# Reading a minibinder interface, mutation by mutation

Our target is a bacterial SbsA Ig-like domain-containing protein, possibly just one domain of it: MKTIYYAIFMLTVLNLTACIENDTQPPQVIQTTPKNGSTDVDPSLTKISVTFNESMKDGNWSWAYTTKNQFPEMTGQPTYSNNFTKNTLPVKLEANKTYEIWINSQTQTNFKDQAGNTAIPFKWVFKTK

Our starting design is a 93-residue minibinder: MDELERLFLEFLEDEEVEGLSFLPGESSEEEALAKLREIYEEARRRYPEARIVRYEGRWYVYYRKGDLVVVYELFPVGGLYMIKRSIRPIRPQ

Predicted structure:
């Protein structure tokens, strides 16, 4: 019954192909602290963070901006937690200030998953009280 | 001073900067400087006018890439020595 074996083999190959598709999806930001769009953030907050929908590759980070004075002062290096899904930046925030941060940009794309897919650029805006 | 040095000094004073990325920090300045020198040697292979300088107590690598100025800065932060890469469009004079 050689015909039956060919059909089984074709189904097995299709299943392997379907499993590969999941590795091509770019990671994306699903949560920020402070929340994106917040307007009443406590300026005494010493850390800000982003959470991705999957485990990321460490070793390089594109916490980016387009205007220097809209990016917070860093007080330490970015670090991952939660199985490489959450990246935290230690900061010093000013009162009554609007921040605009890009998690990746068109030119700075160092947030990547383990397969090398770059995270979808994410505009993150918040304002301190 | 020459054109590239002028562009670098303008970069240091300008509020408008496109993009920023960070390399992992080192526990000593000597280790971070070794990384910066590797960046410089790599940059020189594509951009022969690339420079490595110490300016106002900080180490930089800078070069022109078409209509952009690329600047690497070695800086202390949180008990580490990090390198940040910044990019700026060249402004019309």
């Amino acid at each position: 019954m050689k015909t039956i074996y060919y059909a089984i083999f074709m189904l097995t190959v299709l299943n392997l192909t379907a499993c590969i598709e999941n590795d091509t999806q770019p990671p994306q930001v699903i949560q920020t602290t402070p929340k994106n769009g917040s307007t009443d953030v406590d300026p005494s907050l010493t850390k800000i963070s982003v959470t991705f929908n999957e485990s990321m590759k460490d070793g390089n980070w594109s916490w980016a901006y387009t205007t220097k004075n809209q990016f917070p002062e860093m007080t330490g290096q970015p670090t991952y937690s939660n199985n490489f899904t959450k990246n935290t930046l230690p900061v010093k925030l000013e009162a009554n200030k609007t921040y605009e941060i890009w998690i990746n940009s068109q030119t700075q794309t160092n947030f990547k998953d383990q397969a090398g897919n770059t995270a979808i650029p994410f505009k993150w805006v918040f304002k301190t009280k | 001073m020459d054109e590239l040095e002028r562009l670098f000094l303008e970069f240091l004073e300008d509020e408008e900067v496109e993009g920023l990325s960070f390399l992992p920090g080192e526990s000593s300045e000597e280790e971070a400087l070794a990384k910066l020198r590797e960046i410089y040697e790599e940059a020189r292979r594509r951009y022969p006018e690339a420079r490595i300088v110490r300016y106002e107590g900080r180490w930089y690598v800078y070069y022109r890439k078409g209509d952009l100025v690329v600047v690497y800065e070695l800086f202390p932060v949180g008990g580490l020595y990090m390198i940040k890469r910044s990019i700026r469009p060249i402004r019309p004079q």

The site on the target consists mostly of loops. One stretch runs from D58 through the aromatic W61, W63 and Y65 to the helical K68 and N69. Nearby lie F71, a segment from M74 to P78, and another from T107 to N110. The binder lays a loop and its first strand along this surface, with further contacts from its fourth and fifth strands.

Every structure and effect we discuss comes from a computer's assessment of the interface, not from measurement. At each step, a script makes mutations in the binder, and we compare the variant with the running best.

## Step 1: D14Q+S21Y

We begin with D14, a loop residue whose backbone hydrogen-bonds to the target's K68, and S21, in the first strand, which hydrogen-bonds to the target's Q108.

The modelled interface is essentially unchanged, so we keep the starting design. Q14 has no consistent partner. Y21 gives up the hydrogen bond and rests against the target's N60 and N110, while the binder's E18 gains contact with target T107. New packing may be offsetting the lost bonds.

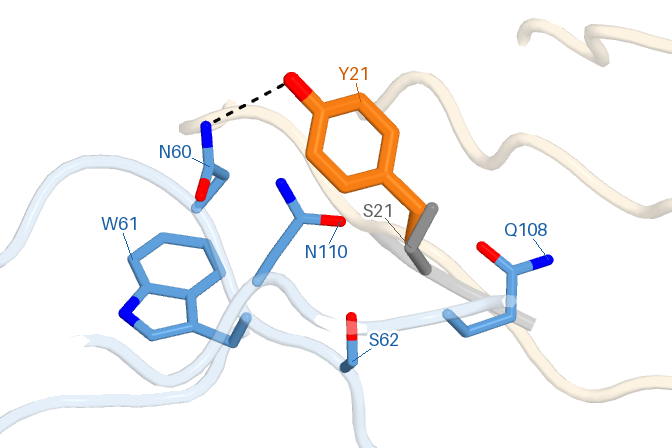
S21Y near target N60, W61, S62, Q108 and N110, with the old side chain gray, the new one orange and the target's residues blue. Dashes in these pictures mark polar contacts in a single prediction; the description keeps to bonds found in a majority of the models.

## Step 2: L20V+F22S

L20, in the loop, lies against the target's Y65 and F71. F22, in the first strand, makes a backbone hydrogen bond with target W61 and sets its ring against W61 and M74.

This pair is computed to be strongly unfavorable. The model cannot place the binder reliably, so we have no new contacts to read. Both mutations remove nonpolar surface, which plausibly leaves the target's aromatic patch poorly covered, but we cannot divide the blame.

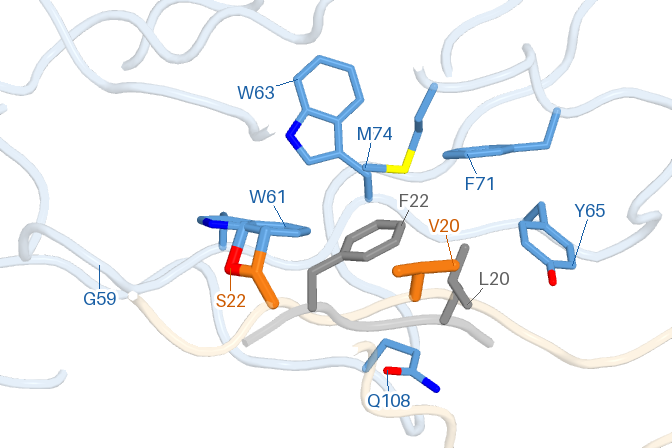
L20V and F22S, shown with target residues including W61, W63, Y65, F71 and M74.

## Step 3: E15L+F22V

Here F22, with its W61 and M74 contacts, becomes valine. Its companion is E15, a loop residue bonded backbone to backbone with the target's K68.

The computed effect is neutral, and the running best stays. L15 keeps its bond, as a main-chain interaction can. V22 retains both the bond and the packing with W61, though it no longer reaches M74. Apparently a smaller hydrophobic residue can serve here.

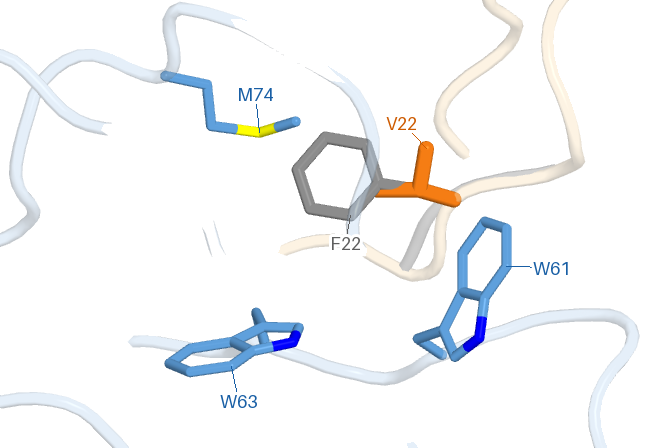
F22V beside the target's W61, W63 and M74.

## Step 4: L20K+I87V

Now we put a charge in place of L20, the neighbor of target Y65 and F71. We also shorten I87, which touches the target's Q108 from the fifth strand.

The modelled interface holds about level, and neither mutation is kept. K20 loses F71 but both lies against Y65 and hydrogen-bonds to it. V87 only grazes the target's T107 and Q108, and the binder's F22 picks up target W63. Lysine's long hydrocarbon stem can probably do part of leucine's job.

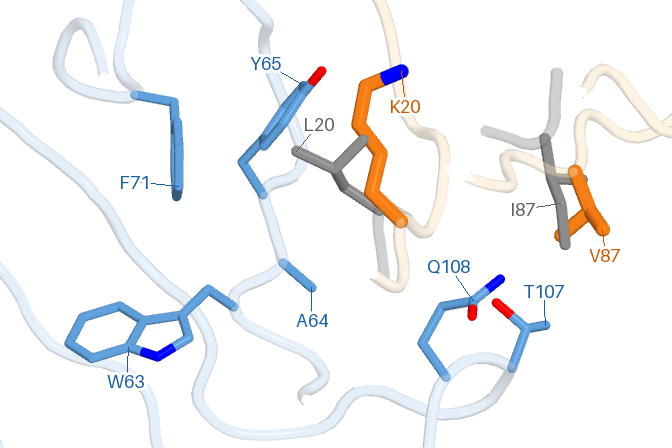
L20K and I87V, with target W63, A64, Y65, F71, T107 and Q108.

## Step 5: L20F+S21A

What if L20 offers an aromatic ring to the target's Y65 and F71, while S21 loses the hydroxyl that bonds to target Q108?

We see no real change in the model, and the starting design stands. F20 touches the same partners as leucine. A21 makes only glancing contacts, but the backbone of the binder's G19 now bonds to Q108, perhaps compensating for the serine.

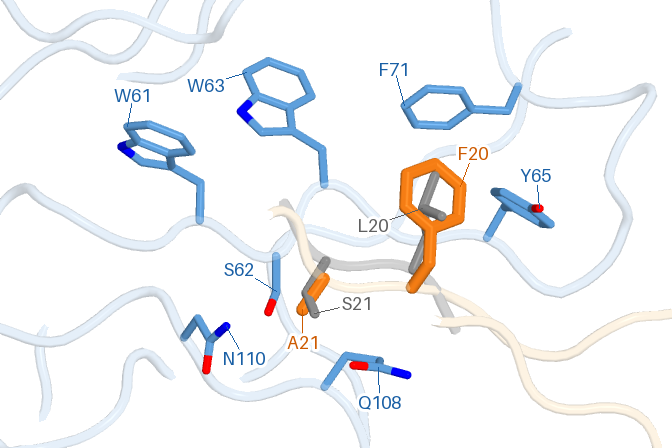
L20F and S21A among target W61, S62, W63, Y65, F71, Q108 and N110.

## Step 6: L23G+P24K

L23, in the first strand, only brushes the target's N60 and W61. P24, in the following loop, sits against target G59 and W61.

The modelled interface improves greatly, and this variant becomes the running best. K24 keeps proline's packing partners, adds a salt bridge to the target's D58, and forms a backbone hydrogen bond with G59. G23 stays in light contact, and the backbone of the binder's E18 gains a bond to target Q108.

Notice that lysine brings both a positive charge and a backbone NH, which proline lacks. Glycine may help the chain adjust, so the credit belongs to the pair.

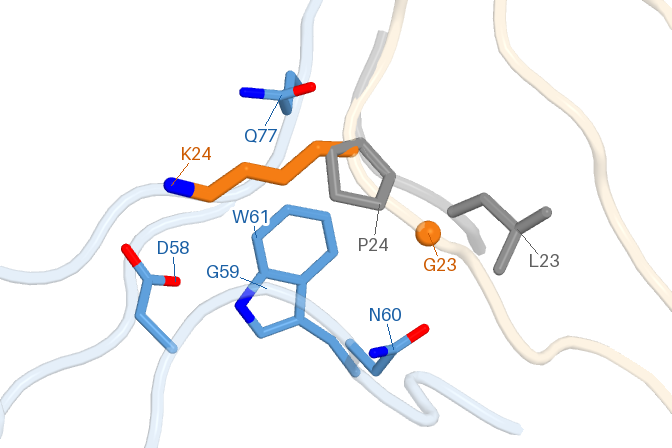
P24K and L23G, with target D58, G59, N60, W61 and Q77.

## Step 7: F11W+E16K

In the running best, F11 in the first helix bonds through its backbone to the target's K68. E16, in the loop, hydrogen-bonds to target T67.

The pair is computed to be unfavorable, and we drop it. W11 preserves its bond, but K16 loses T67 and merely skims target T66. A backbone bond between the binder's V17 and T66 also disappears. The loop may be seated less well, whether because of the reversed charge or the bulkier ring.

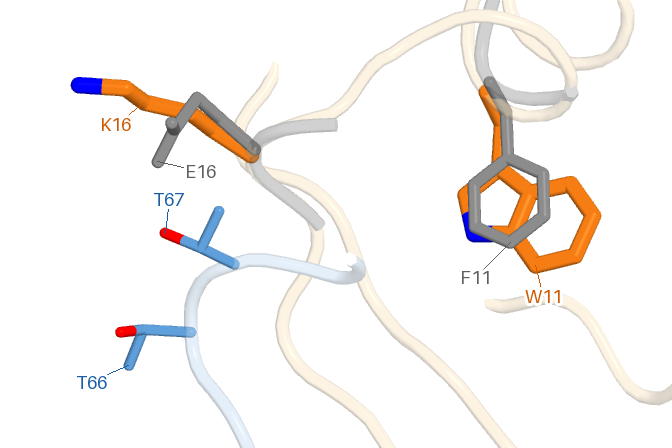
E16K and F11W, shown with the target's T66 and T67.

## Step 8: L12F+F22I

L12 is another helix residue whose backbone bonds to target K68. F22 now contacts the target's W61, W63, M74 and P78, alongside its backbone bond to W61.

The modelled interface comes out much the same, leaving the running best in place. F12 only grazes K68, and the bond from binder V17 to target T66 is again absent. I22 holds the backbone bond and still touches W61 and M74. As with valine, a branched hydrophobic side chain seems sufficient.

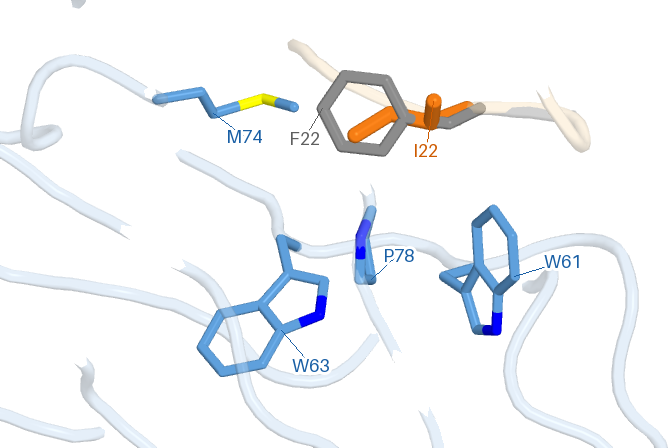
F22I next to target W61, W63, M74 and P78.

## Step 9: F22D+G25V

Next, an acid replaces F22 in that nonpolar patch around target W61. Valine replaces G25, a loop residue whose backbone bonds to the target's Q77.

The modelled interface deteriorates sharply, with no dependable placement of the binder, and the variant is discarded. Burying a carboxylate among nonpolar groups is usually costly, and valine restricts a backbone that glycine leaves flexible. Either could be responsible.

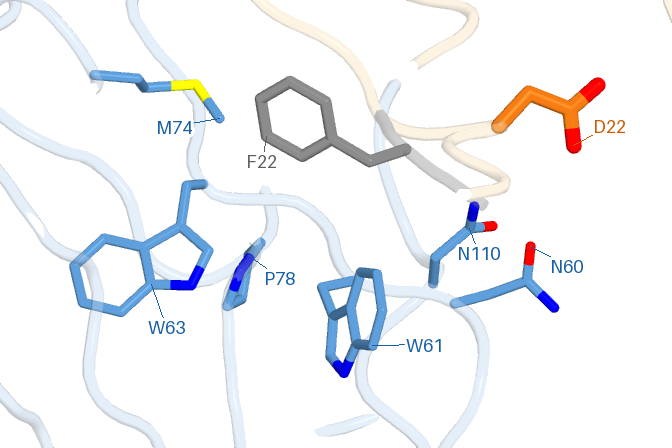
F22D laid onto the earlier design's pose, with target residues including W61, W63, M74 and P78.

## Step 10: L20K+K84A

L20 currently touches the target's Y65 and makes a backbone bond with target W63. K84, in the fifth strand, has no consistent contact with the target.

The combination is computed to be favorable, and we carry both mutations forward. K20 still lies against Y65, though the W63 bond is not seen in this model, and A84 has no steady partner. The contacts do not explain the gain. L20K was part of a neutral pair in step 4, so its companion or the changed background may matter.

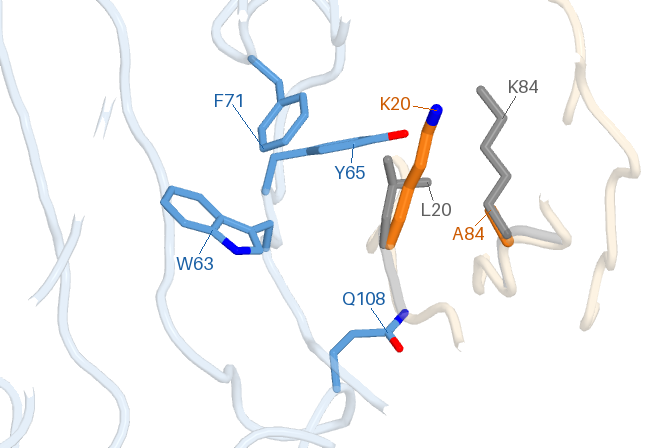
L20K and K84A, with target W63, Y65, F71 and Q108.

## Step 11: K24S+M82S

Two long side chains become serine. K24 lies against the target's G59 and W61 and bonds to the G59 backbone. M82, in the fifth strand, rests against target Q77.

The result is a large deterioration of the modelled interface, so both residues stay as they were. S24 keeps the backbone bond but loses the packing, and S82 trades packing for a hydrogen bond to Q77. Hydrogen bonds alone seem a poor substitute for the surface these side chains cover.

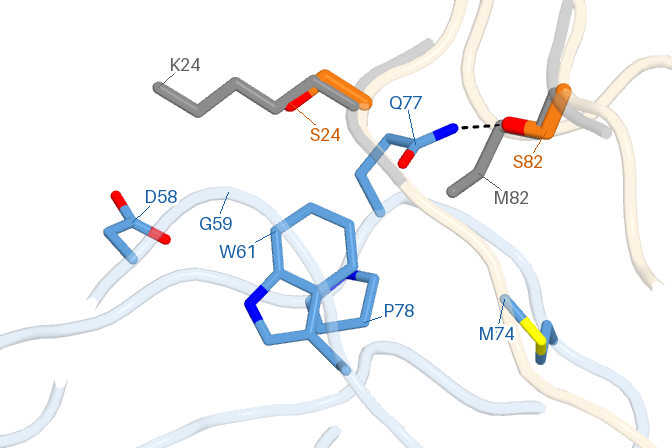
K24S and M82S, with target D58, G59, W61, M74, Q77 and P78.

## Step 12: F11L+G25A

Both original residues bond through their backbones, F11 to the target's K68 and G25 to the target's Q77.

In the model, these mutations are highly unfavorable, and we leave them behind. L11 has only faint contact with K68. A25 keeps its bond and even adds packing with Q77, but the binder's L80 loses Q77 and its R85 loses a bond to target Q108. The added methyl may displace the fifth strand, or the smaller residue at 11 may alter the binder's own packing.

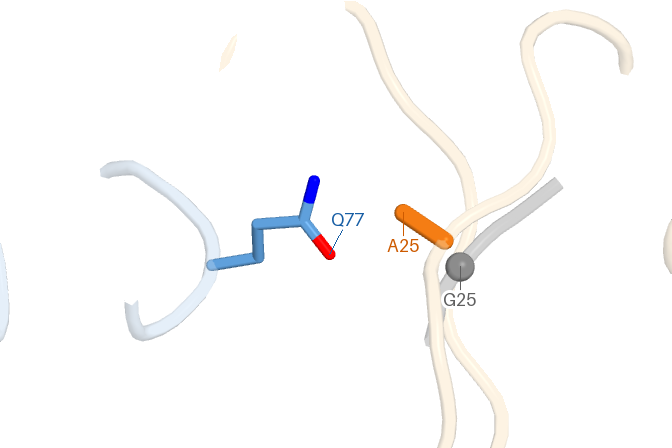
G25A beside the target's Q77.

## Step 13: S21K+F22L

We return to the first strand. S21 now hydrogen-bonds to the target's S62 and Q108, while F22 covers target W61, W63, M74 and P78.

The modelled interface deteriorates severely, no trustworthy arrangement emerges, and the running best stays. Since valine and isoleucine were tolerated at 22, we might suspect the lysine. Yet position 21 accepted bulky tyrosine earlier, and leucine has a different shape, so the cause remains open.

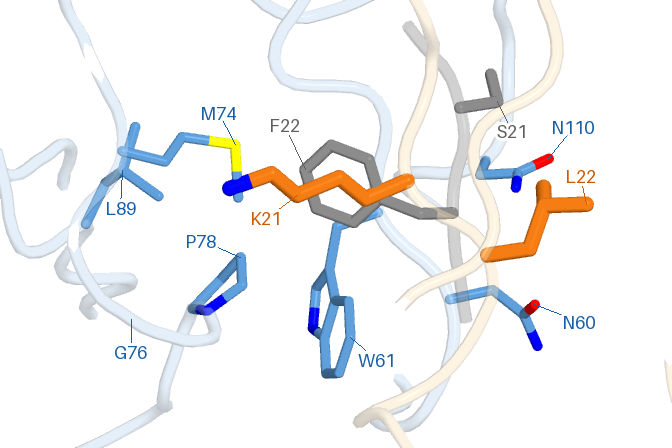
F22L and S21K laid onto the earlier design's pose, with target residues including N60, W61, M74, P78 and N110.

## Step 14: E18Q+F22S

E18, in the loop, touches and hydrogen-bonds to the target's T107, and its backbone bonds to target Q108. It loses its charge as F22 loses the ring that lies against target W61.

This variant is computed to be very unfavorable and is set aside. The model again finds no reliable position for the binder. F22S is common to this step and step 2, which suggests that a small polar residue suits the patch poorly, although E18Q may contribute.

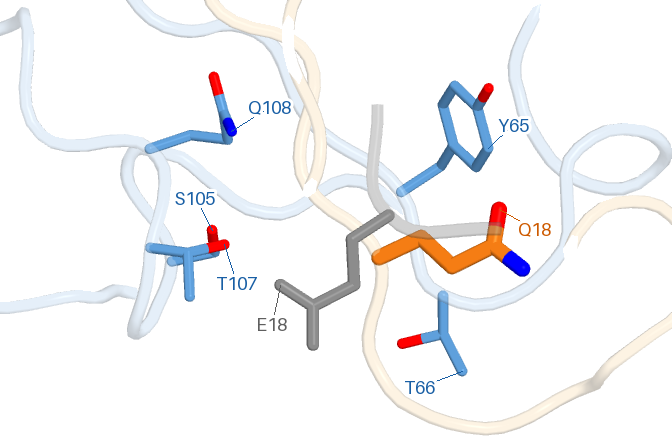
E18Q, with target Y65, T66, S105, T107 and Q108.

## Step 15: K20L+F22Y

Here K20, lying against the target's Y65, reverts to leucine. F22 gains a hydroxyl amid its target partners W61, W63, M74 and P78.

The modelled interface deteriorates, so we retain lysine and phenylalanine. L20 still touches Y65, and Y22 keeps every contact except P78. The hydroxyl may fit awkwardly there, but the reversion could also undo part of step 10's gain.

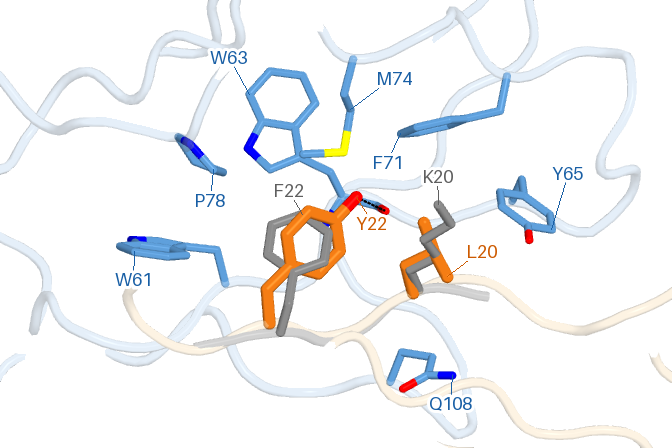
F22Y and K20L, with target residues including W61, W63, Y65, M74 and P78.

## Step 16: E16R+P89R

At this point E16 makes only light contact with the target's T66. P89, in the fifth strand, has no steady partner on the target.

The modelled interface improves, and we keep both arginines. R16 still only skims T66, and R89 gains no lasting contact. The bonds from binder V17 to target T66 and from binder R85 to target Q108 actually disappear, so the contacts offer no explanation. This also cautions us against blaming those lost bonds, or positive charge at 16 alone, for earlier setbacks.

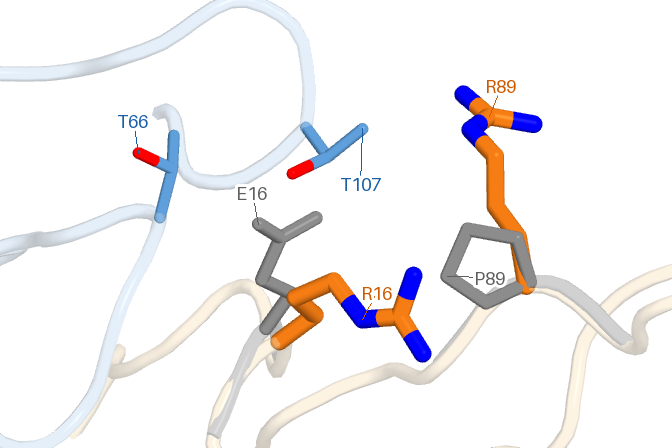
E16R and P89R, shown with the target's T66 and T107.

## The resulting design

The overall best carries E16R+L20K+L23G+P24K+K84A+P89R: MDELERLFLEFLEDERVEGKSFGKGESSEEEALAKLREIYEEARRRYPEARIVRYEGRWYVYYRKGDLVVVYELFPVGGLYMIARSIRRIRPQ

Its interface is modelled with confidence and is computed to be far more favorable than the starting one. Whether it really binds is unknown.

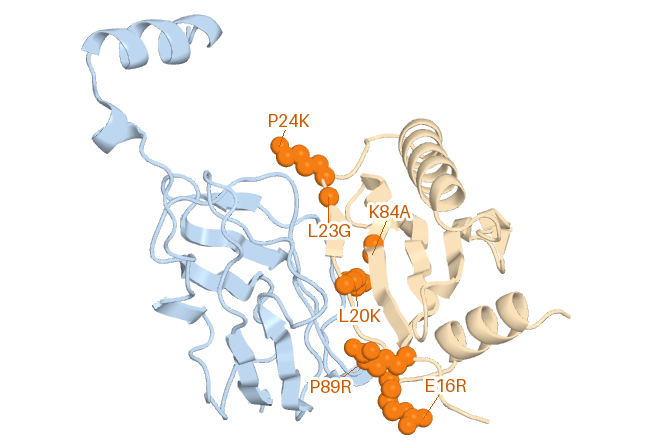
The whole final complex, with the target pale blue, the binder pale orange and the side chains that differ from the start as orange spheres.

## What this target wants from a binder

The predictions favor a binder whose backbone follows the target's loop, with binder positions 19, 20, 22 and 24 hydrogen-bonding to target Y65, W63, W61 and G59. The helix and loop just before them hold target K68, also largely through backbone bonds.

At binder position 22, they favor a hydrophobic side chain against target W61. Phenylalanine reaches the most partners, and valine and isoleucine appear tolerated. At 24, they favor lysine, which covers W61 and can pair with target D58, here with glycine at 23. Position 20 accepts leucine, phenylalanine or lysine against target Y65.

Around this core, the binder's E18 and S21 supply hydrogen bonds near target Q108, while its V77, L80 and M82 provide nonpolar cover for the target's M74 to Q77. Arginines at 16 and 89 and alanine at 84 accompany computed gains that the contacts leave unexplained.

The predictions argue against serine or aspartate at 22, against shrinking 24 and 82 together, and against replacing glycine at 25. Each of these warnings comes from paired mutations, so none is a verdict on a single residue.